# Side-chain requirements of a minibinder against a GCN5-related N-acetyltransferase

The chemical problem at this site is to cover a mixed surface with a single small protein. The target, a GCN5-related N-acetyltransferase from Pseudomonadota, presents a largely helical patch in which alanine, proline, valine and leucine lie alongside aspartates. A binder must shield the nonpolar groups from water without leaving the carboxylates buried and unpaired. No binding is measured here, and all structures and outcomes are computed predictions.

Target sequence: MDSTDATDPDDRPDRPRLTVGPVHDAELPALVALWQACNLVMPYNDPLDDIAFARGRSHSEVLVGRLDGRPVASVMAGHDGHRGWLYYVAVDPTCRQQGLGTDIVTAGEDWLRRHGVRKVLLMIRETNTAVKAFYEKVGYNAVPRVVMERWL

Starting minibinder, 70 residues: GVEALQNAGFPIALFRKLIKEVARQFADAESDDDQLSRILELLKGTQFGDQLAAHMSEEEAKEFMRRLLQ

Predicted starting complex, target first:
């Protein structure tokens, strides 16, 4: 599952910055619209179920990044008692190239760090070279792995 | 109209689920029309709200949502 869409090369020091915090109920329309626009909503995923399942837990949260109060980015951060994971990393396509991808990933990492996580993982489609390059630029290492899955 | 929305690729099934969840936030509304107006206000500025406004009037959007919530 490729749940990231955060290519963002702008690192100017005076650029706008996100205000990040847990999603509010009133923001659900904007958050779902953001995920739809980033092609993160698939027939096998219900975004409302995913938000409800992850938000507000001791081990996971759905974070929204805002410019002037408007939701423009997201990250779902969680850990399994061992490693952290990022899912649903999104930046509004109309706001890319402003460093917001770095901001929202950093916010997810900060959340995990505050919860005692020392290593974070995410998954990227093998063919998505732009997203891979983005994460490498911000300090992630690509490691080869086989992901095994099963529906329960 | 609804046909124009469908032809534009509007995700009706996802939207139906979304507005059912959002409607719960306004369970204290004084009428169905009040509830639908408050939902429509939350949609303003989103791609969903923009697509509705591009293809129908506010009253048509309320009727569309009313039917989806049944």
């Amino acid at each position: 599952m490729d749940s990231t869409d955060a290519t963002d090369p702008d690192d100017r020091p005076d650029r706008p910055r996100l205000t990040v915090g847990p999603v509010h109920d009133a923001e659900l329309p904007a958050l779902v619209a953001l995920w739809q626009a980033c092609n993160l909503v698939m027939p096998y995923n219900d975004p409302l179920d995913d938000i409800a399942f992850a938000r507000g837990r001791s081990h996971s949260e759905v974070l929204v990044g805002r410019l002037d109060g408007r939701p423009v980015a997201s990250v779902m951060a969680g850990h399994d008692g061992h490693r952290g994971w990022l899912y649903y990393v999104a930046v509004d396509p109309t706001c890319r190239q402003q460093g917001l991808g770095t901001d929202i990933v950093t916010a997810g990492e900060d959340w995990l760090r505050r919860h005692g996580v020392r290593k974070v993982l995410l998954m990227i489609r093998e063919t998505n070279t732009a997203v891979k390059a983005f994460y490498e630029k911000v300090g992630y290492n690509a490691v080869p792995r086989v992901v095994m899955e099963r529906w329960l | 109209g609804v046909e124009a929305l469908q032809n534009a690729g509007f995700p009706i099934a996802l939207f139906r689920k979304l507005i059912k969840e959002v409607a719960r936030q306004f369970a204290d509304a004084e009428s169905d029309d009040d509830q639908l107006s408050r939902i429509l206000e939350l949609l303003k500025g989103t791609q969903f709200g923009d697509q509705l406004a591009a293809h129908m009037s506010e009253e048509e959007a309320k009727e569309f949502m009313r039917r989806l919530l049944q």

The second helix of the binder supplies L14, K17, L18, E21, V22 and Q25 to the interface. L42 and L43 contribute from the third helix, F48 from the fourth, and P11 and T46 from loops. Each variant carries one edit and is compared with the parent, the best design up to that point.

## 1. V22A

V22A is predicted to give a worse binder. In the parent, V22 rests against the ring of target P29, whereas the alanine variant cannot be placed on the target with confidence. Removing two methyl groups plausibly leaves the side chain too short to cover the proline. The edit is discarded.

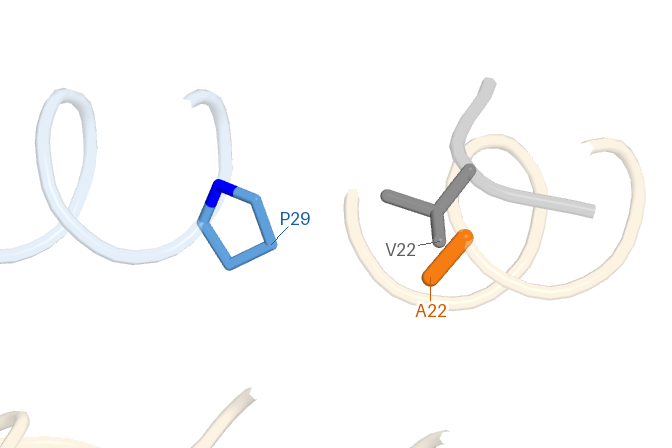
The V22A edit beside target P29, with the old side chain in gray, the new one in orange and target residues in blue. Throughout, dashed lines are the polar contacts of just the one model drawn; a bond that most other predictions lack is treated as absent in the text.

## 2. L42F

For the L42F variant, the computed verdict is a severely impaired binder. Binder L42 lies against target A26, and no reliable complex emerges with phenylalanine in its place. A rigid ring may be difficult to accommodate where the binder approaches so small a residue. Leucine is retained.

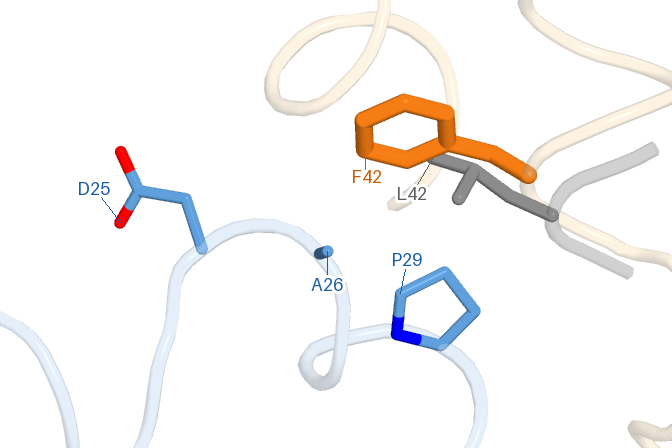
The L42F edit with target D25, A26 and P29.

## 3. L18W

The expectation is that L18W greatly weakens binding. Binder L18 sits amid the nonpolar patch, touching target L28, P29, V32 and L48. The tryptophan variant has no dependable placement, which suggests that an indole exceeds the space among these residues. The parent is unchanged.

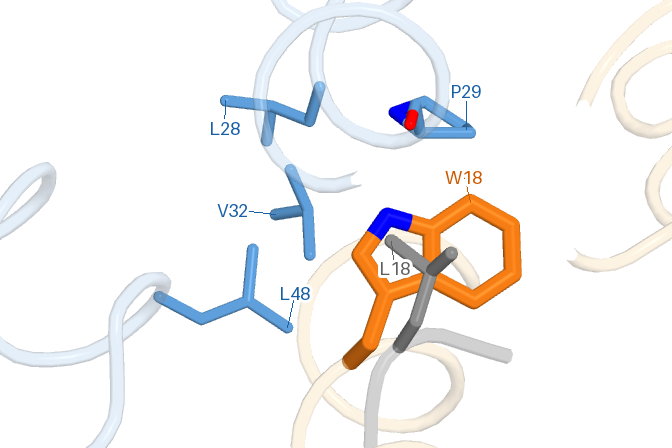
The L18W edit with target L28, P29, V32 and L48.

## 4. F48V

F48V is predicted to make a much worse binder. The ring of binder F48 covers target V32 and A33, and the model cannot settle on a complex without it. Valine is also hydrophobic, but probably lacks the reach and area to shield this stretch of helix. Phenylalanine stays.

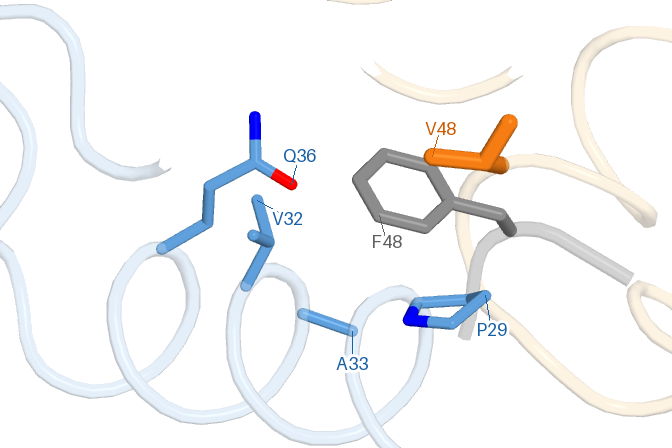
The F48V edit with target P29, V32, A33 and Q36.

## 5. K17Y

The modelled verdict on K17Y is a strongly impaired binder. Binder K17 lies against target D46 and forms a salt bridge with it; with tyrosine, the arrangement of the two proteins becomes uncertain. The likely cost is the loss of a positive charge beside the carboxylate, which a neutral phenol cannot replace. The edit is rejected.

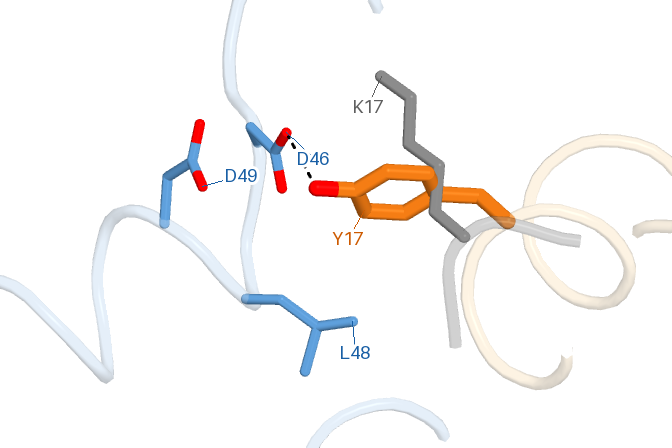
The K17Y edit with target D46, L48 and D49.

## 6. Q25W

Q25W is expected to leave binding about the same. Binder Q25 touches target D25 and hydrogen-bonds to its backbone. Tryptophan gives up that bond but spreads across target D25, A26 and L28.

Elsewhere, binder L14 gains target Q36 and V41, and L42 reaches target P29, while L18 loses target L28 and V22 loses P29. These gains and losses may roughly cancel, and the parent keeps its glutamine.

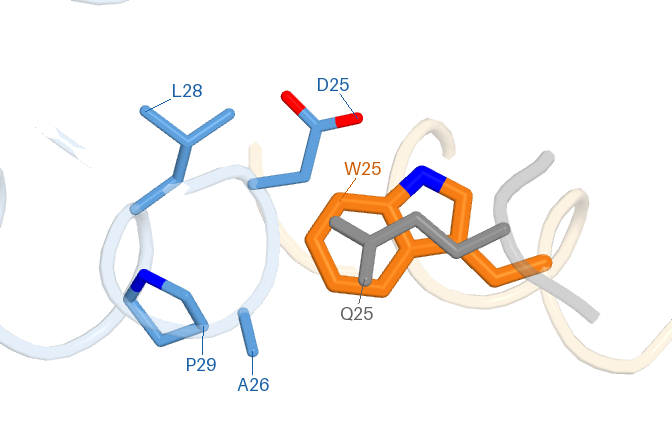
The Q25W edit with target D25, A26, L28 and P29.

## 7. L43W

L43W yields a far worse binder in the prediction. Binder L43 contacts target P29 from the third helix, but the tryptophan variant finds no convincing position on the target. Since binder L18 and V22 approach the same proline, a large ring may crowd its neighbours. The edit is dropped.

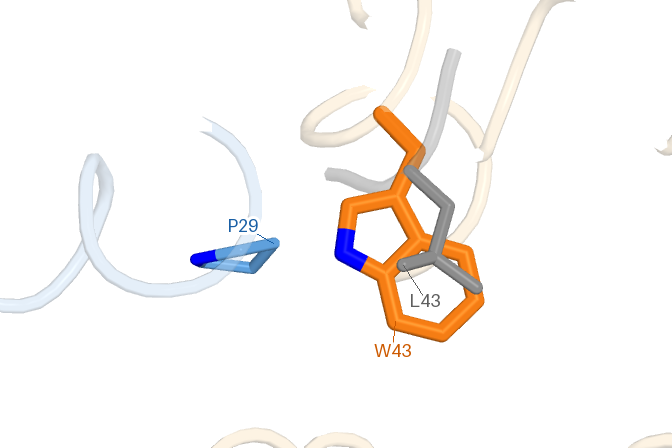
The L43W edit beside target P29.

## 8. L14I

For L14I, the prediction returns an impaired binder. Binder L14 bridges target V32 and P47; isoleucine keeps P47 but exchanges V32 for V41. The two side chains are isomers, so shape is the likely cause, with branching nearer the backbone drawing the contact away from V32. Leucine remains.

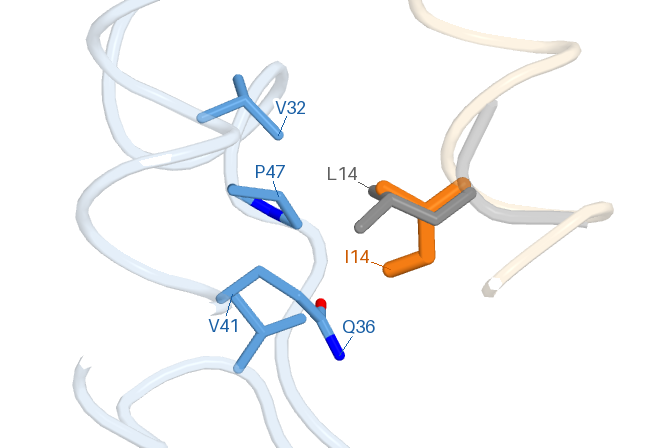
The L14I edit with target V32, Q36, V41 and P47.

## 9. K17R

The model suggests that K17R strengthens binding. Arginine preserves the contact and salt bridge that lysine makes with target D46, forms a further salt bridge with D49, and lies against target L48. Binder L14 also picks up target V41.

The longer side chain and broad guanidinium group appear well suited to spanning neighbouring carboxylates. Together with the tyrosine result, this points to a preference for positive charge at this position. The K17R variant becomes the parent.

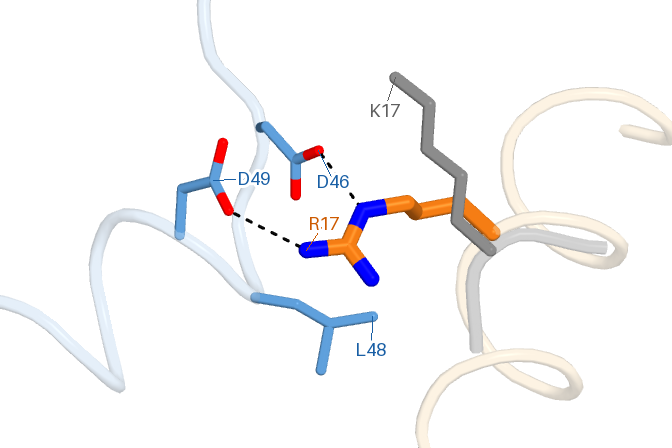
The K17R edit with target D46, L48 and D49.

## 10. L42F

L42F, now made in the arginine-containing parent, is again predicted to be a much worse binder. The leucine contact with target A26 gives way to a complex that cannot be modelled reliably. The recurrence suggests a local problem of fit that the added salt bridge does not offset. The parent stands.

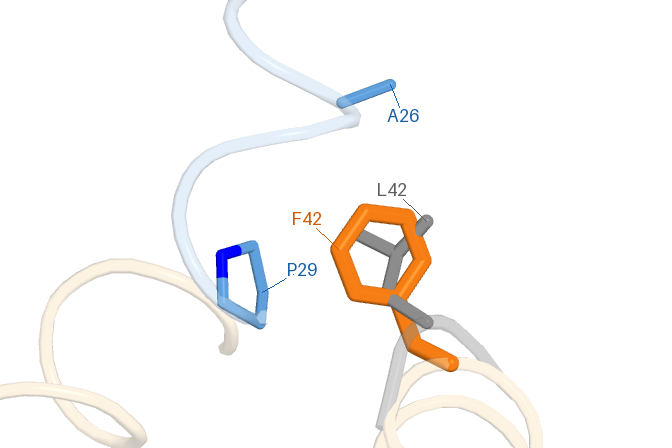
The L42F edit with target A26 and P29.

## 11. Q47S

The computed verdict on Q47S is an improved binder. Q47, in the binder's fourth helix, only grazes target A33 and A37, and serine keeps just a faint contact with A33. These contacts do not explain the gain, although a shorter polar side chain might be easier to accommodate at the rim. Q47S joins K17R in the parent.

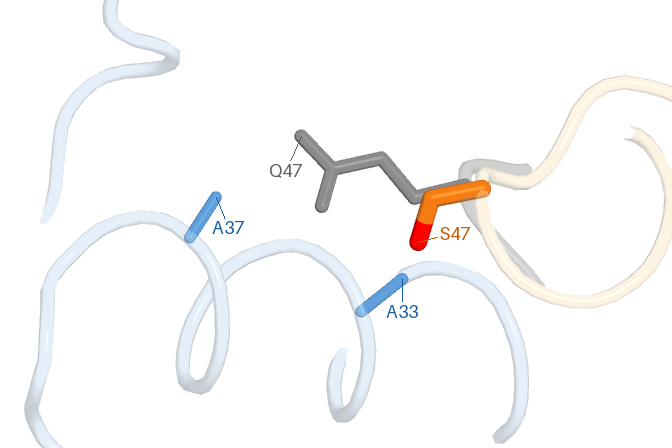
The Q47S edit with target A33 and A37.

## 12. Q25Y

Q25Y is expected to weaken binding greatly. Tyrosine still touches target D25 but loses the glutamine's hydrogen bond to the backbone. That loss alone is an incomplete explanation, because tryptophan also lacks the bond and is tolerated, albeit in an earlier parent. One possible difference is that tyrosine gains no compensating contact with target A26 or L28. Glutamine is kept.

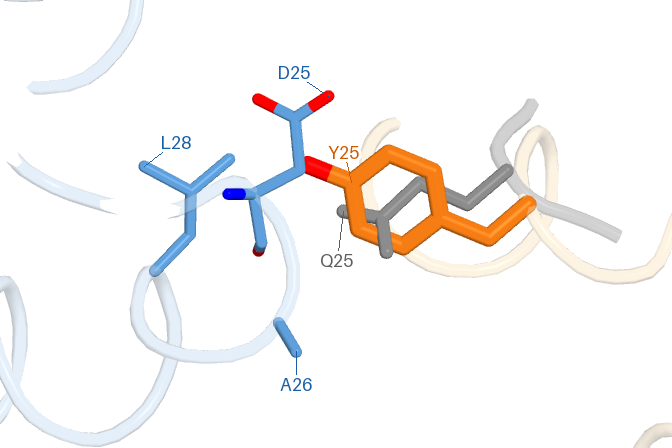
The Q25Y edit with target D25, A26 and L28.

## 13. V22L

V22L is predicted to give a better binder. Like valine, leucine rests on target P29, and the only other change is that binder L18 loses target V32. With no new partner to account for the gain, leucine may cover the proline more fully or stabilise the binder's helix, which it generally favours more than valine does. Better coverage would also fit the poorer result with alanine. V22L is carried forward with K17R and Q47S.

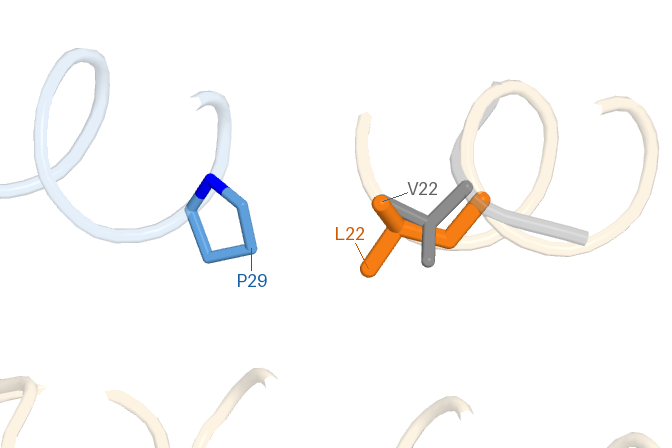
The V22L edit beside target P29.

## 14. L43F

For the L43F variant, the model indicates an impaired binder. Phenylalanine maintains the leucine's contact with target P29, while binder L18 regains target L28 and V32 and binder L14 loses target Q36. The recovered contacts bring no net benefit. Considered with the larger penalty for tryptophan, this suggests that aromatic bulk at position 43 disturbs the fit. The edit is not adopted.

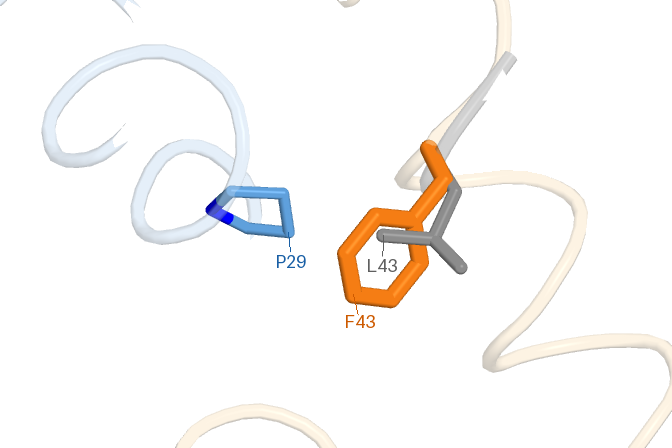
The L43F edit beside target P29.

## 15. A13P

A13P is expected to leave binding essentially unchanged. Neither alanine nor proline at this binder position makes a persistent contact with the target. Proline often disrupts helices, but this residue lies near the start of the second helix, where the missing amide hydrogen probably matters less. The parent retains alanine.

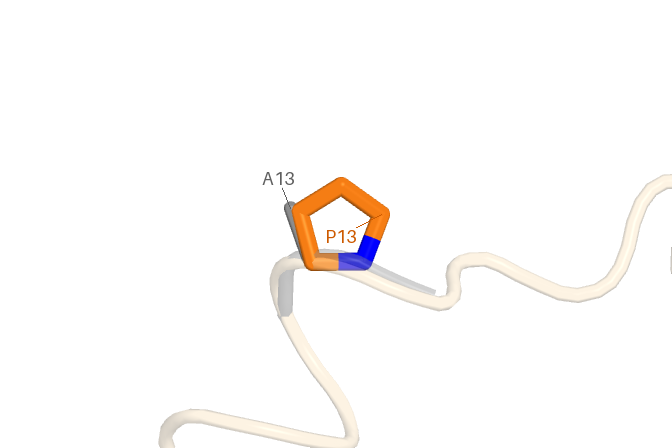
The A13P edit, with no target residue close enough to be drawn.

## 16. E21I

E21I makes a far worse binder by prediction. Binder E21 lies against target L48, and isoleucine extends this contact to target D25 and L28. Binder L14 shifts to target L48 and away from V32, Q36 and V41, while binder L18 gains target L28 and F48 gains target P29.

The added nonpolar contact thus accompanies a rearranged interface. Displacement of L14 may be the cost, and glutamate could also help to position nearby binder R17, although this is conjecture. The edit is discarded.

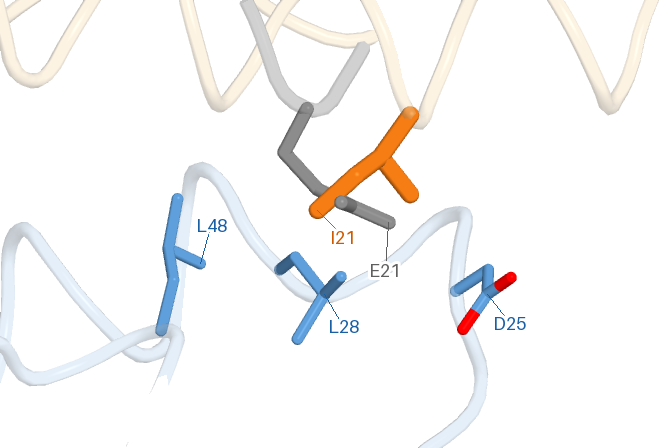
The E21I edit with target D25, L28 and L48.

## The resulting design and the preferences of the site

The best design combines K17R, Q47S and V22L. It is predicted to bind far better than the starting design, and its interface is modelled with confidence.

Final sequence: GVEALQNAGFPIALFRRLIKELARQFADAESDDDQLSRILELLKGTSFGDQLAAHMSEEEAKEFMRRLLQ

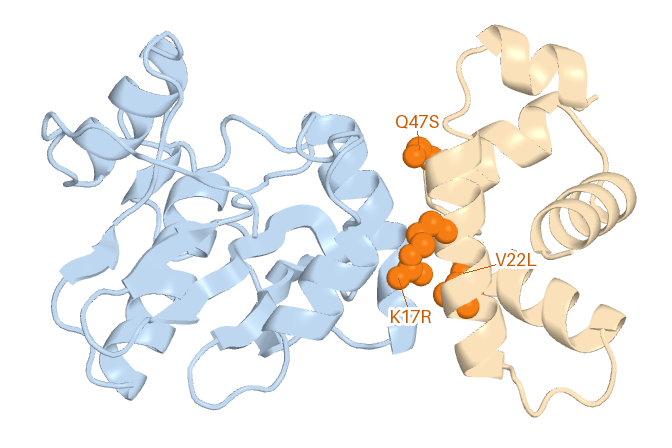
The whole final complex, with the target in pale blue, the binder in pale orange and the side chains that differ from the start as orange spheres.

The predictions favour a binder that surrounds target P29 with medium-sized aliphatic side chains. Leucines at binder positions 18, 22 and 43 meet the proline, supported by T46, while L42 covers target A26. Binder L14 spans target V32, Q36, V41 and P47, and the aromatic ring of F48 lies over V32 and A33. At the acidic edge, the preferred residue is arginine at position 17, which pairs with target D46 and D49.

Around this core, the predictions favour glutamate at binder position 21 and serine at 47. Glutamine suits position 25, although its backbone hydrogen bond is not seen in the final model and tryptophan fares comparably in the starting design.

The same predictions argue against the aromatic replacements tried at binder positions 17, 18, 42 and 43, against shrinking 22 or 48, and against isoleucine at 14 or 21 and tyrosine at 25. Matching shape and charge appears to serve this target better than adding hydrophobic bulk.